Engineer: What is the target?

Analyst: A MaoC-like domain-containing protein from Bacillaceae, possibly just one domain of it. The site spans helices, strands and nearby loops.

Engineer: The target sequence is: MISFYEEMEIEITEHLVKQYAAVSGDTNPIHLLKAAANQAGFPIQVAHGMLSMAMGAKIISPLLLNGWMLSNYKMTFSSPLFVYDILRLKTEMVTQTNQRISLKAIGENQHRDRVVCGKIEFRNE

The starting binder, a 68-residue minibinder, is: MDFFDKLLGEPPKDKKGKQKRLLERAFAKLEDVPYDATVTIEVGKDYFIVTKVDDEGREETVKVTEDQ

Predicted complex (target, then binder):
């Protein structure tokens, strides 16, 4: 039986967001330029919501290395995450059988505002 | 080592490596989402189905495959 409870903190730097923009191809100026973010009504550049989902994929790497295969990954993006915010992601096991693992994922910023929540499911093969 | 290798670790050559490459492609194919949106990645044998649903219920679906 695997007990799985992981937390990670990620500082959302300009460098990290620029790297993600390059690999994803999403170069919308609201992520890269403060002036563009200001014109869109944000105080500073907005991180990609999909960056948070990509970080969630990192937290599940130990299960992938231990013989579990991803079957479903769902994430809801409820609040903006800004450059220089700190994203705190944690996962908790909800269910585990010999064939399936289900995790709940929650992400909050440094003010404890919910920015993402999701569910990650695996099957054993 | 590229961004996803640093993020997810170097892929093994088996089924886990294929799944990792498909995940990377899923992230590379999608424009970002508006707030109050949901993204779902459903995993098939050699593909992912990525569905985005915005706060008005508008749905966009993309199939991600490994080009061979």
């Amino acid at each position: 039986m695997i007990s799985f409870y992981e937390e990670m903190e990620i500082e959302i730097t300009e460098h990290l967001v620029k790297q993600y923009a390059a690999v994803s191809g999403d170069t919308n100026p609201i992520h890269l330029l403060k002036a563009a973010a200001n014109q869109a009504g944000f105080p500073i550049q907005v991180a990609h919501g999909m960056l948070s989902m990509a970080m969630g994929a990192k937290i599940i790497s130990p299960l992938l290395l231990n013989g579990w295969m991803l079957s479903n990954y769902k994430m809801t993006f409820s609040s903006p995450l800004f450059v220089y915010d700190i994203l705190r992601l944690k996962t908790e096991m909800v269910t585990q059988t010999n064939q399936r693992i289900s995790l709940k994922a929650i992400g909050e910023n440094q003010h404890r505002d919910r920015v993402v929540c999701g569910k990650i499911e695996f099957r054993n093969e | 080592m590229d961004f996803f290798d640093k993020l997810l670790g170097e892929p093994p050559k088996d089924k886990k490596g294929k799944q990792k490459r498909l995940l990377e492609r899923a992230f590379a194919k999608l424009e970002d989402v508006p707030y109050d949106a949901t993204v779902t990645i459903e995993v098939g044998k050699d593909y992912f189905i990525v569905t985005k649903v915005d706060d008005e219920g508008r749905e966009e679906t993309v199939k991600v495959t490994e080009d061979q």

How do they meet?

Analyst: Two binder helices lie against the target's helices, and a binder strand pairs with the target's strand from S71 to F77. Every structure and outcome here is computed, not measured. Each variant is compared with the reference, the best design so far, and only improvements carry forward.

Engineer: Does the F4I, F27T variant lose affinity?

Analyst: Yes, predicted affinity falls. In the binder's first helix, position 4 trades target V23 for Y20. In the second, threonine keeps target M50, M53 and A54 but loses A57. It may underfill this hydrophobic patch, though either change could be responsible.

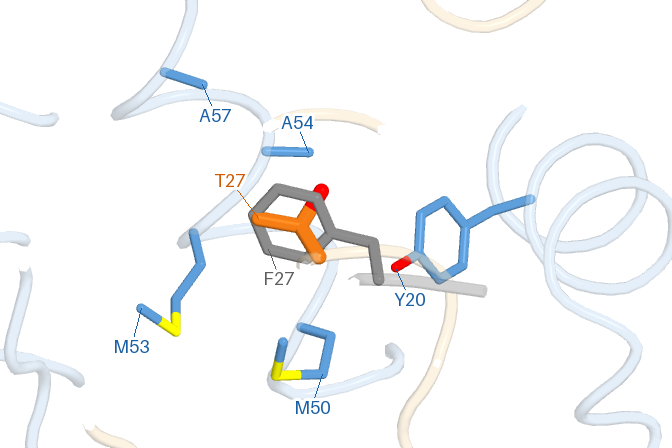
F27T near target Y20, M50, M53, A54 and A57, with the old side chain gray, the new one orange and target residues blue. Here and below, any dashes link polar atoms that lie close in one sampled model; the text goes by what most predictions agree on, which may be fewer bonds.

Engineer: What's the likely effect of F4I with Y35W?

Analyst: A predicted loss in binding. The binder's loop tryptophan keeps target S79 and P80, exchanging F42 for V46, G49 and F77. I4 only grazes the target. Both F4I variants decline, casting suspicion on that change without isolating it.

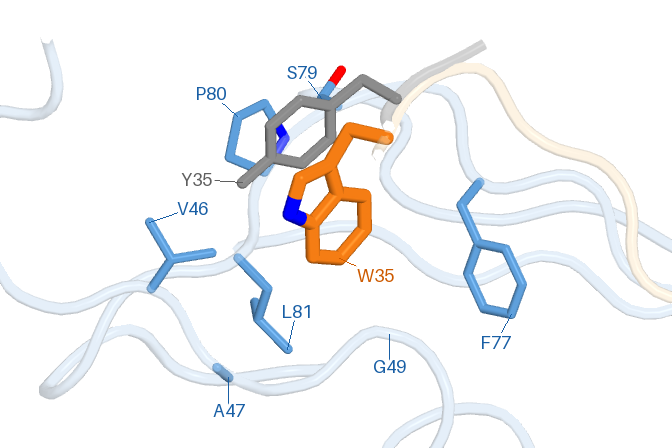
Y35W with target V46, G49, F77, S79 and P80.

Engineer: Do K16A and K20M give the target a stronger partner?

Analyst: Yes, a stronger one in the predictions, and this becomes the reference. In the binder's second helix, A16 still touches target L64 but loses the hydrogen bond to its backbone. M20 brushes L64 and L65, and binder P12 gains L65. Shedding two charges beside these leucines may help.

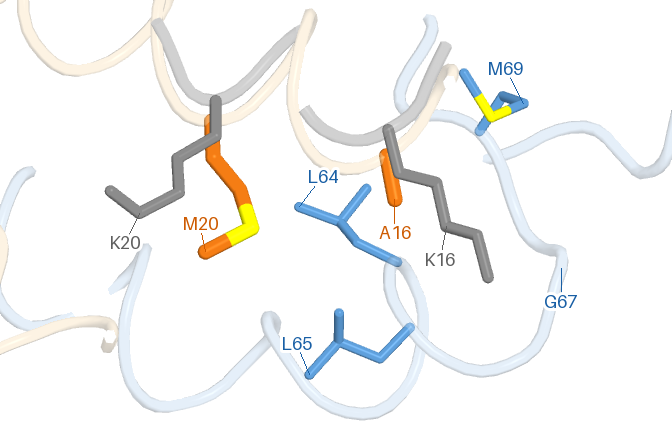
K16A and K20M beside target L64 and L65.

Engineer: Could F3L with L23I boost binding?

Analyst: No, predicted binding falls sharply. Binder position 3 loses target L16, while position 23 keeps L70 and binder F27 loses A57. A shorter reach in the first helix and a beta-branched residue in the second could each disturb the fit.

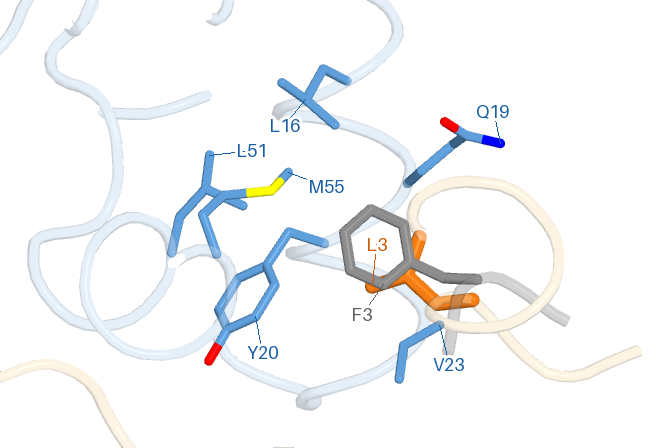
F3L with target L16, Q19, Y20 and V23.

Engineer: How would L7V and L8F change the interaction?

Analyst: They aren't expected to change its strength, so the reference stays. In the first helix, binder position 7 trades target A54 for A57 and loses a backbone hydrogen bond to K58. Position 8 trades K58 for S61. This face seems to tolerate some hydrophobic reshuffling.

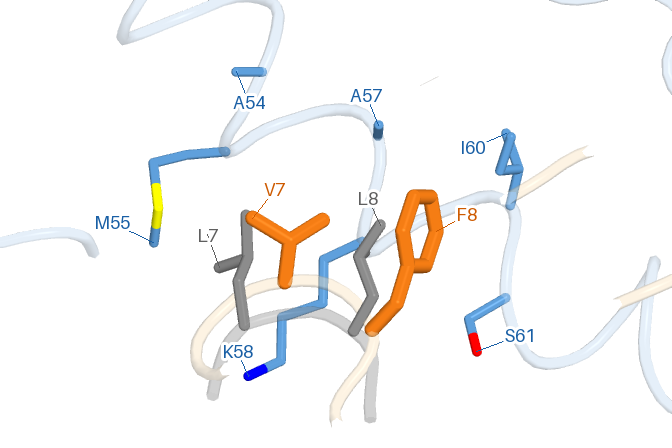
L7V and L8F with target A54, M55, A57, K58 and S61.

Engineer: Will the target be bound less tightly after A28T and E42D?

Analyst: No, more tightly by prediction, and both carry forward. Both old residues made only glancing contact. Now binder T28 rests against target S24, strand residue D42 hydrogen-bonds to N72, and F27 gains Y73. Small polar side chains appear to suit these polar neighbors, though the credit can't be divided.

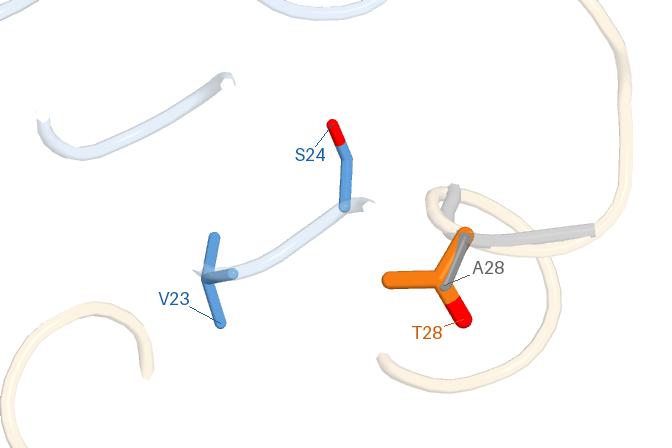
A28T beside target V23 and S24.

Engineer: Does the D32L, Y35F variant lose affinity?

Analyst: No, predicted affinity is preserved, and the reference stays. In the binder's loop, leucine gives up D32's hydrogen bonds but removes a like charge near target D26 and touches G49, M50 and F77. Those effects may cancel. F35 keeps target F42, S79 and P80, suggesting the hydroxyl is dispensable.

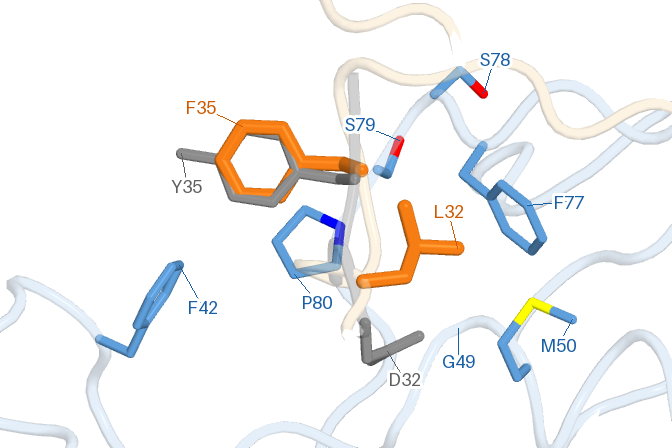
D32L and Y35F with target F42, G49, M50, F77, S79 and P80.

Engineer: What's the likely effect of V39W and F48L?

Analyst: A large loss in predicted binding. Binder W39 retains valine's contacts with target M50, M53 and F77 and its pairing with M75, so any crowding is only an inference. On the binder's second strand, the smaller L48 loses target L70.

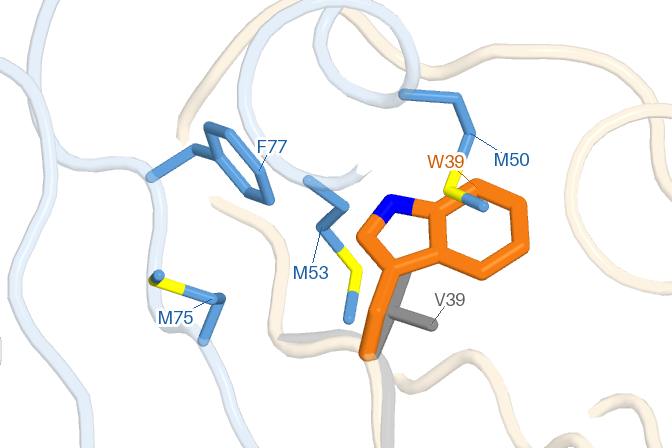
V39W among target M50, M53, M75 and F77.

Engineer: Would F3L with F27R make a stronger partner?

Analyst: No, a much weaker one is predicted. Binder position 3 loses target L16 and V23 while gaining L51. Position 27 loses M53, A57 and Y73, plausibly because a charge fits poorly among nonpolar side chains.

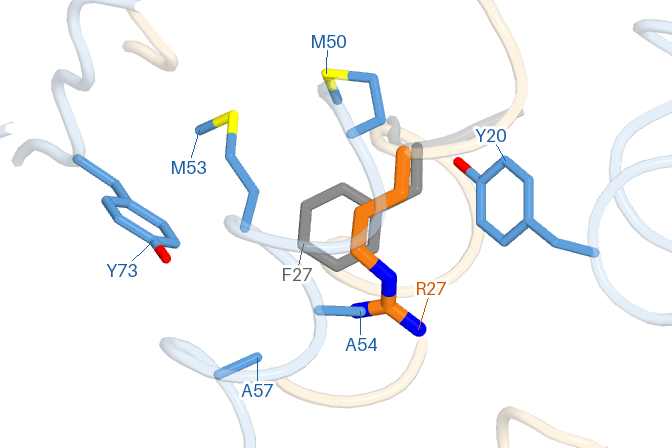
F27R with target Y20, M50, M53, A54, A57 and Y73.

Engineer: Could P34R and I41Y boost binding?

Analyst: No, modelled binding stays level, so neither is kept. Binder loop position 34 loses target V46. The pose shifts, and position 41 leaves M53 and Y73 for M69 and S71, pairing with S71's backbone. That new arrangement may compensate.

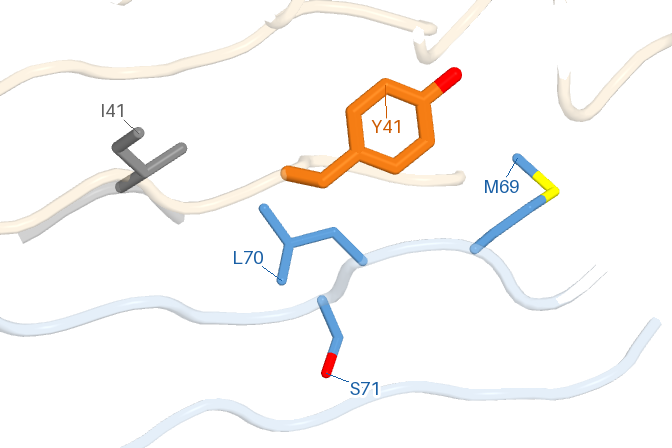
I41Y near target M69, L70 and S71, with the old binder laid onto the new pose.

Engineer: How would P34S and A37L change the interaction?

Analyst: No real change in strength is expected, and the reference stands. Binder position 34 again loses target V46. L37 keeps its backbone pairing with target F77 and adds side-chain contact, perhaps offsetting that loss.

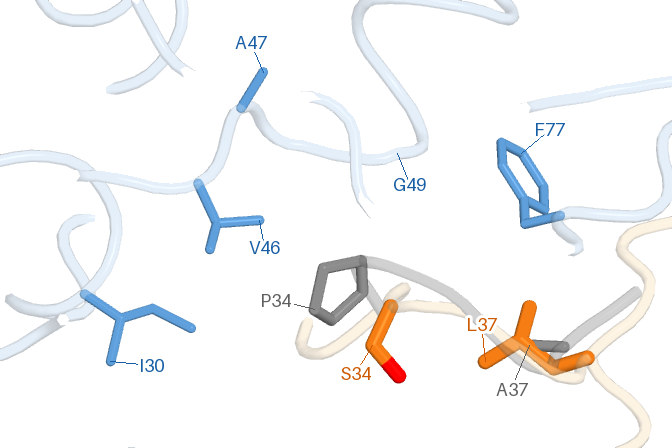
P34S and A37L near target V46 and F77.

Engineer: Will the target be bound less tightly after T28H and D32R?

Analyst: Yes, far less tightly in the predictions. Binder H28 trades contact with target S24 for a hydrogen bond to V23's backbone. Arginine might seem to complement target D26, but it hardly reaches it and loses aspartate's contacts with H48, G49 and M50. Binder F27 also loses Y73.

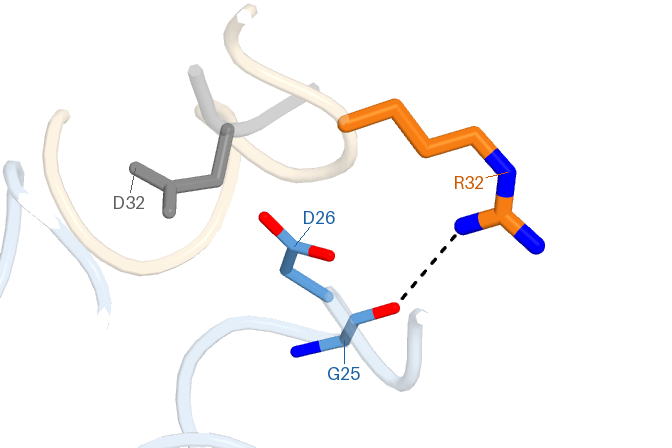
D32R near target G25 and D26, with the old binder laid onto the new pose.

Engineer: Does the L23F, F27R variant lose affinity?

Analyst: Yes, predicted affinity drops steeply. Binder F23 leaves target L70 for M53, A57 and Y73, which F27 used to cover. R27 hydrogen-bonds to target Y20 but keeps only M50 from the hydrophobic patch. Moving the ring along the helix apparently doesn't compensate.

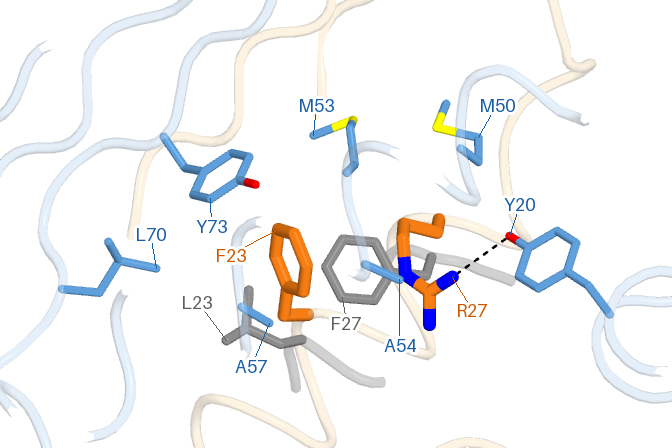
L23F and F27R with target Y20, M50, M53, A57, L70 and Y73.

Engineer: What's the likely effect of L30M and E31K?

Analyst: A predicted gain in binding, making this the reference. In the binder's loop, M30 reaches target M50, where leucine had no steady contact. K31 lies against G25 and D26, replacing a negative charge with a positive one near that aspartate. Binder V33 gains M50 and F77. Together these seem to outweigh D32's lost hydrogen bonds to target G49 and M50.

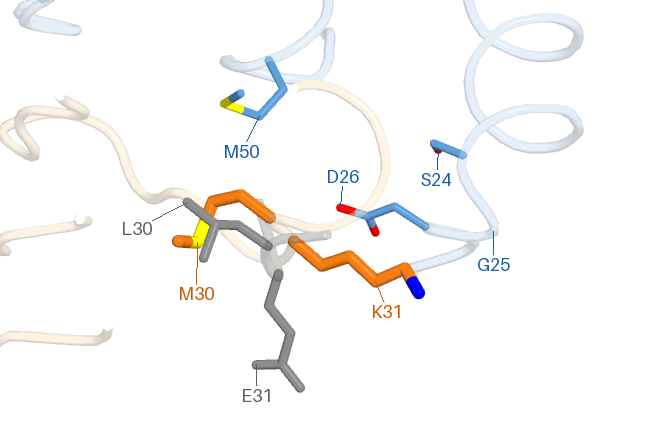
L30M and E31K with target G25, D26 and M50.

Engineer: Do Q19E and V33A make a stronger partner?

Analyst: No, a weaker one is predicted. Binder E19 keeps the hydrogen bond to target L70's backbone but no longer nestles against that residue. A33 loses target M50 and only skims F77. Added charge near leucines and reduced hydrophobic cover could both contribute.

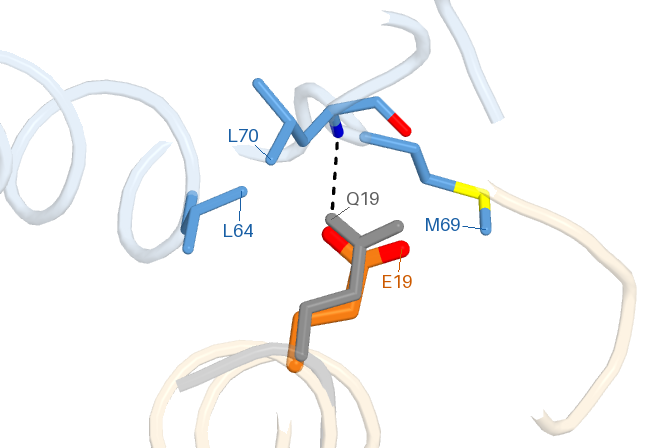
Q19E with target L64, M69 and L70.

Engineer: Could L23K and A37E boost binding?

Analyst: No, they are predicted to reduce it greatly. Binder K23 keeps target L70 and adds A57, and E37 still pairs with F77. These contacts don't explain the drop, but both changes put charges beside hydrophobic residues.

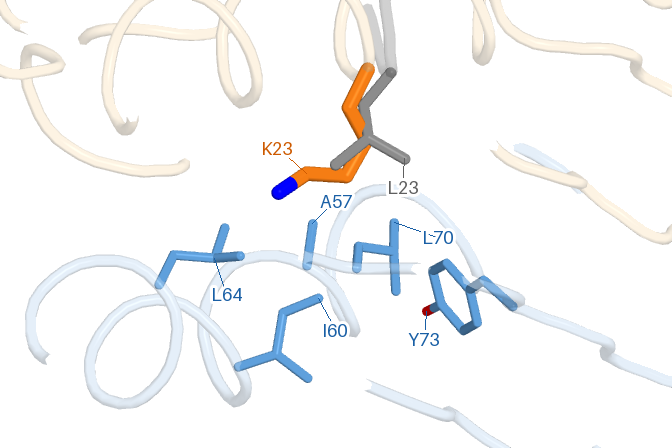
L23K near target A57 and L70.

Engineer: How would A26Q and F27L change the interaction?

Analyst: They would weaken it greatly, by prediction. Binder position 26 loses its faint touch on target M50, and position 27 loses M50 and A57. Even a hydrophobic replacement seems to cover too little here, although F27 never changes alone.

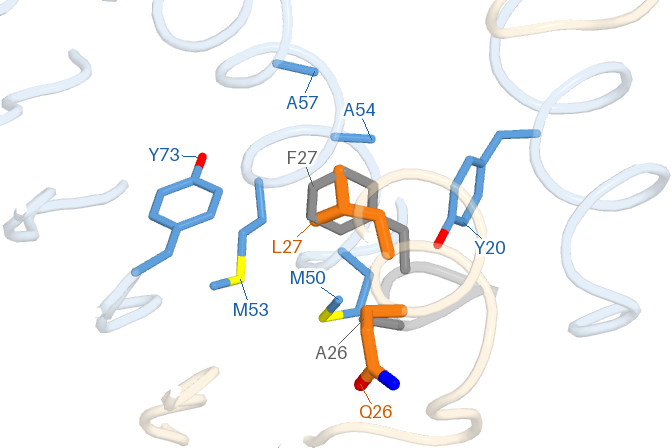
A26Q and F27L with target M50, M53, A54, A57 and Y73.

Engineer: Which design is best overall?

Analyst: The one combining K16A, K20M, A28T, L30M, E31K and E42D. It is predicted to bind far better than the start, with a confidently modelled interface.

Its sequence is: MDFFDKLLGEPPKDKAGKQMRLLERAFTKMKDVPYDATVTIDVGKDYFIVTKVDDEGREETVKVTEDQ

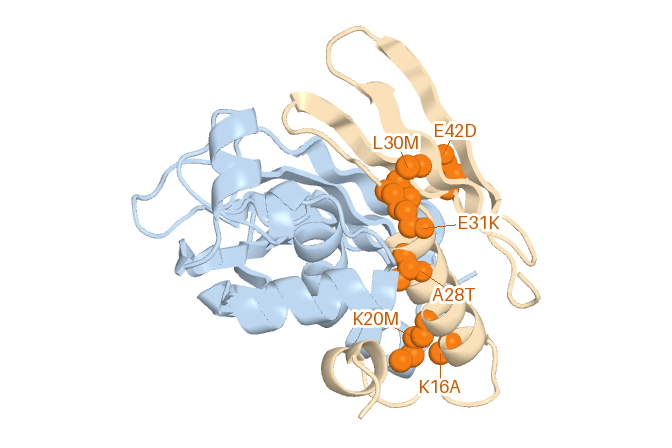
The final complex, target pale blue and binder pale orange, with side chains that differ from the start as orange spheres.

Engineer: What does this target want from a binder?

Analyst: The predictions favor phenylalanine at binder position 27, covering target M50, M53, A54, A57 and Y73. Around it, they favor binder F3 and F4 near target V23, and binder Q19, L23 and F48 against target L70. The strand from binder positions 36 to 43 pairs with the target's, with compact V39 against M50, M53 and F77.

At the edges, they favor uncharged binder residues at 16 and 20, small polar ones at 28 and 42, hydrophobic ones at 30 and 33, tyrosine or phenylalanine at 35, and lysine at 31 near target D26.

They disfavor variants that shrink binder positions 3, 4, 27, 33 or 48, add charge at 19, 23, 27 or 37, or put arginine at 32 or tryptophan at 39. All changes come in pairs, so each single-position preference remains an inference.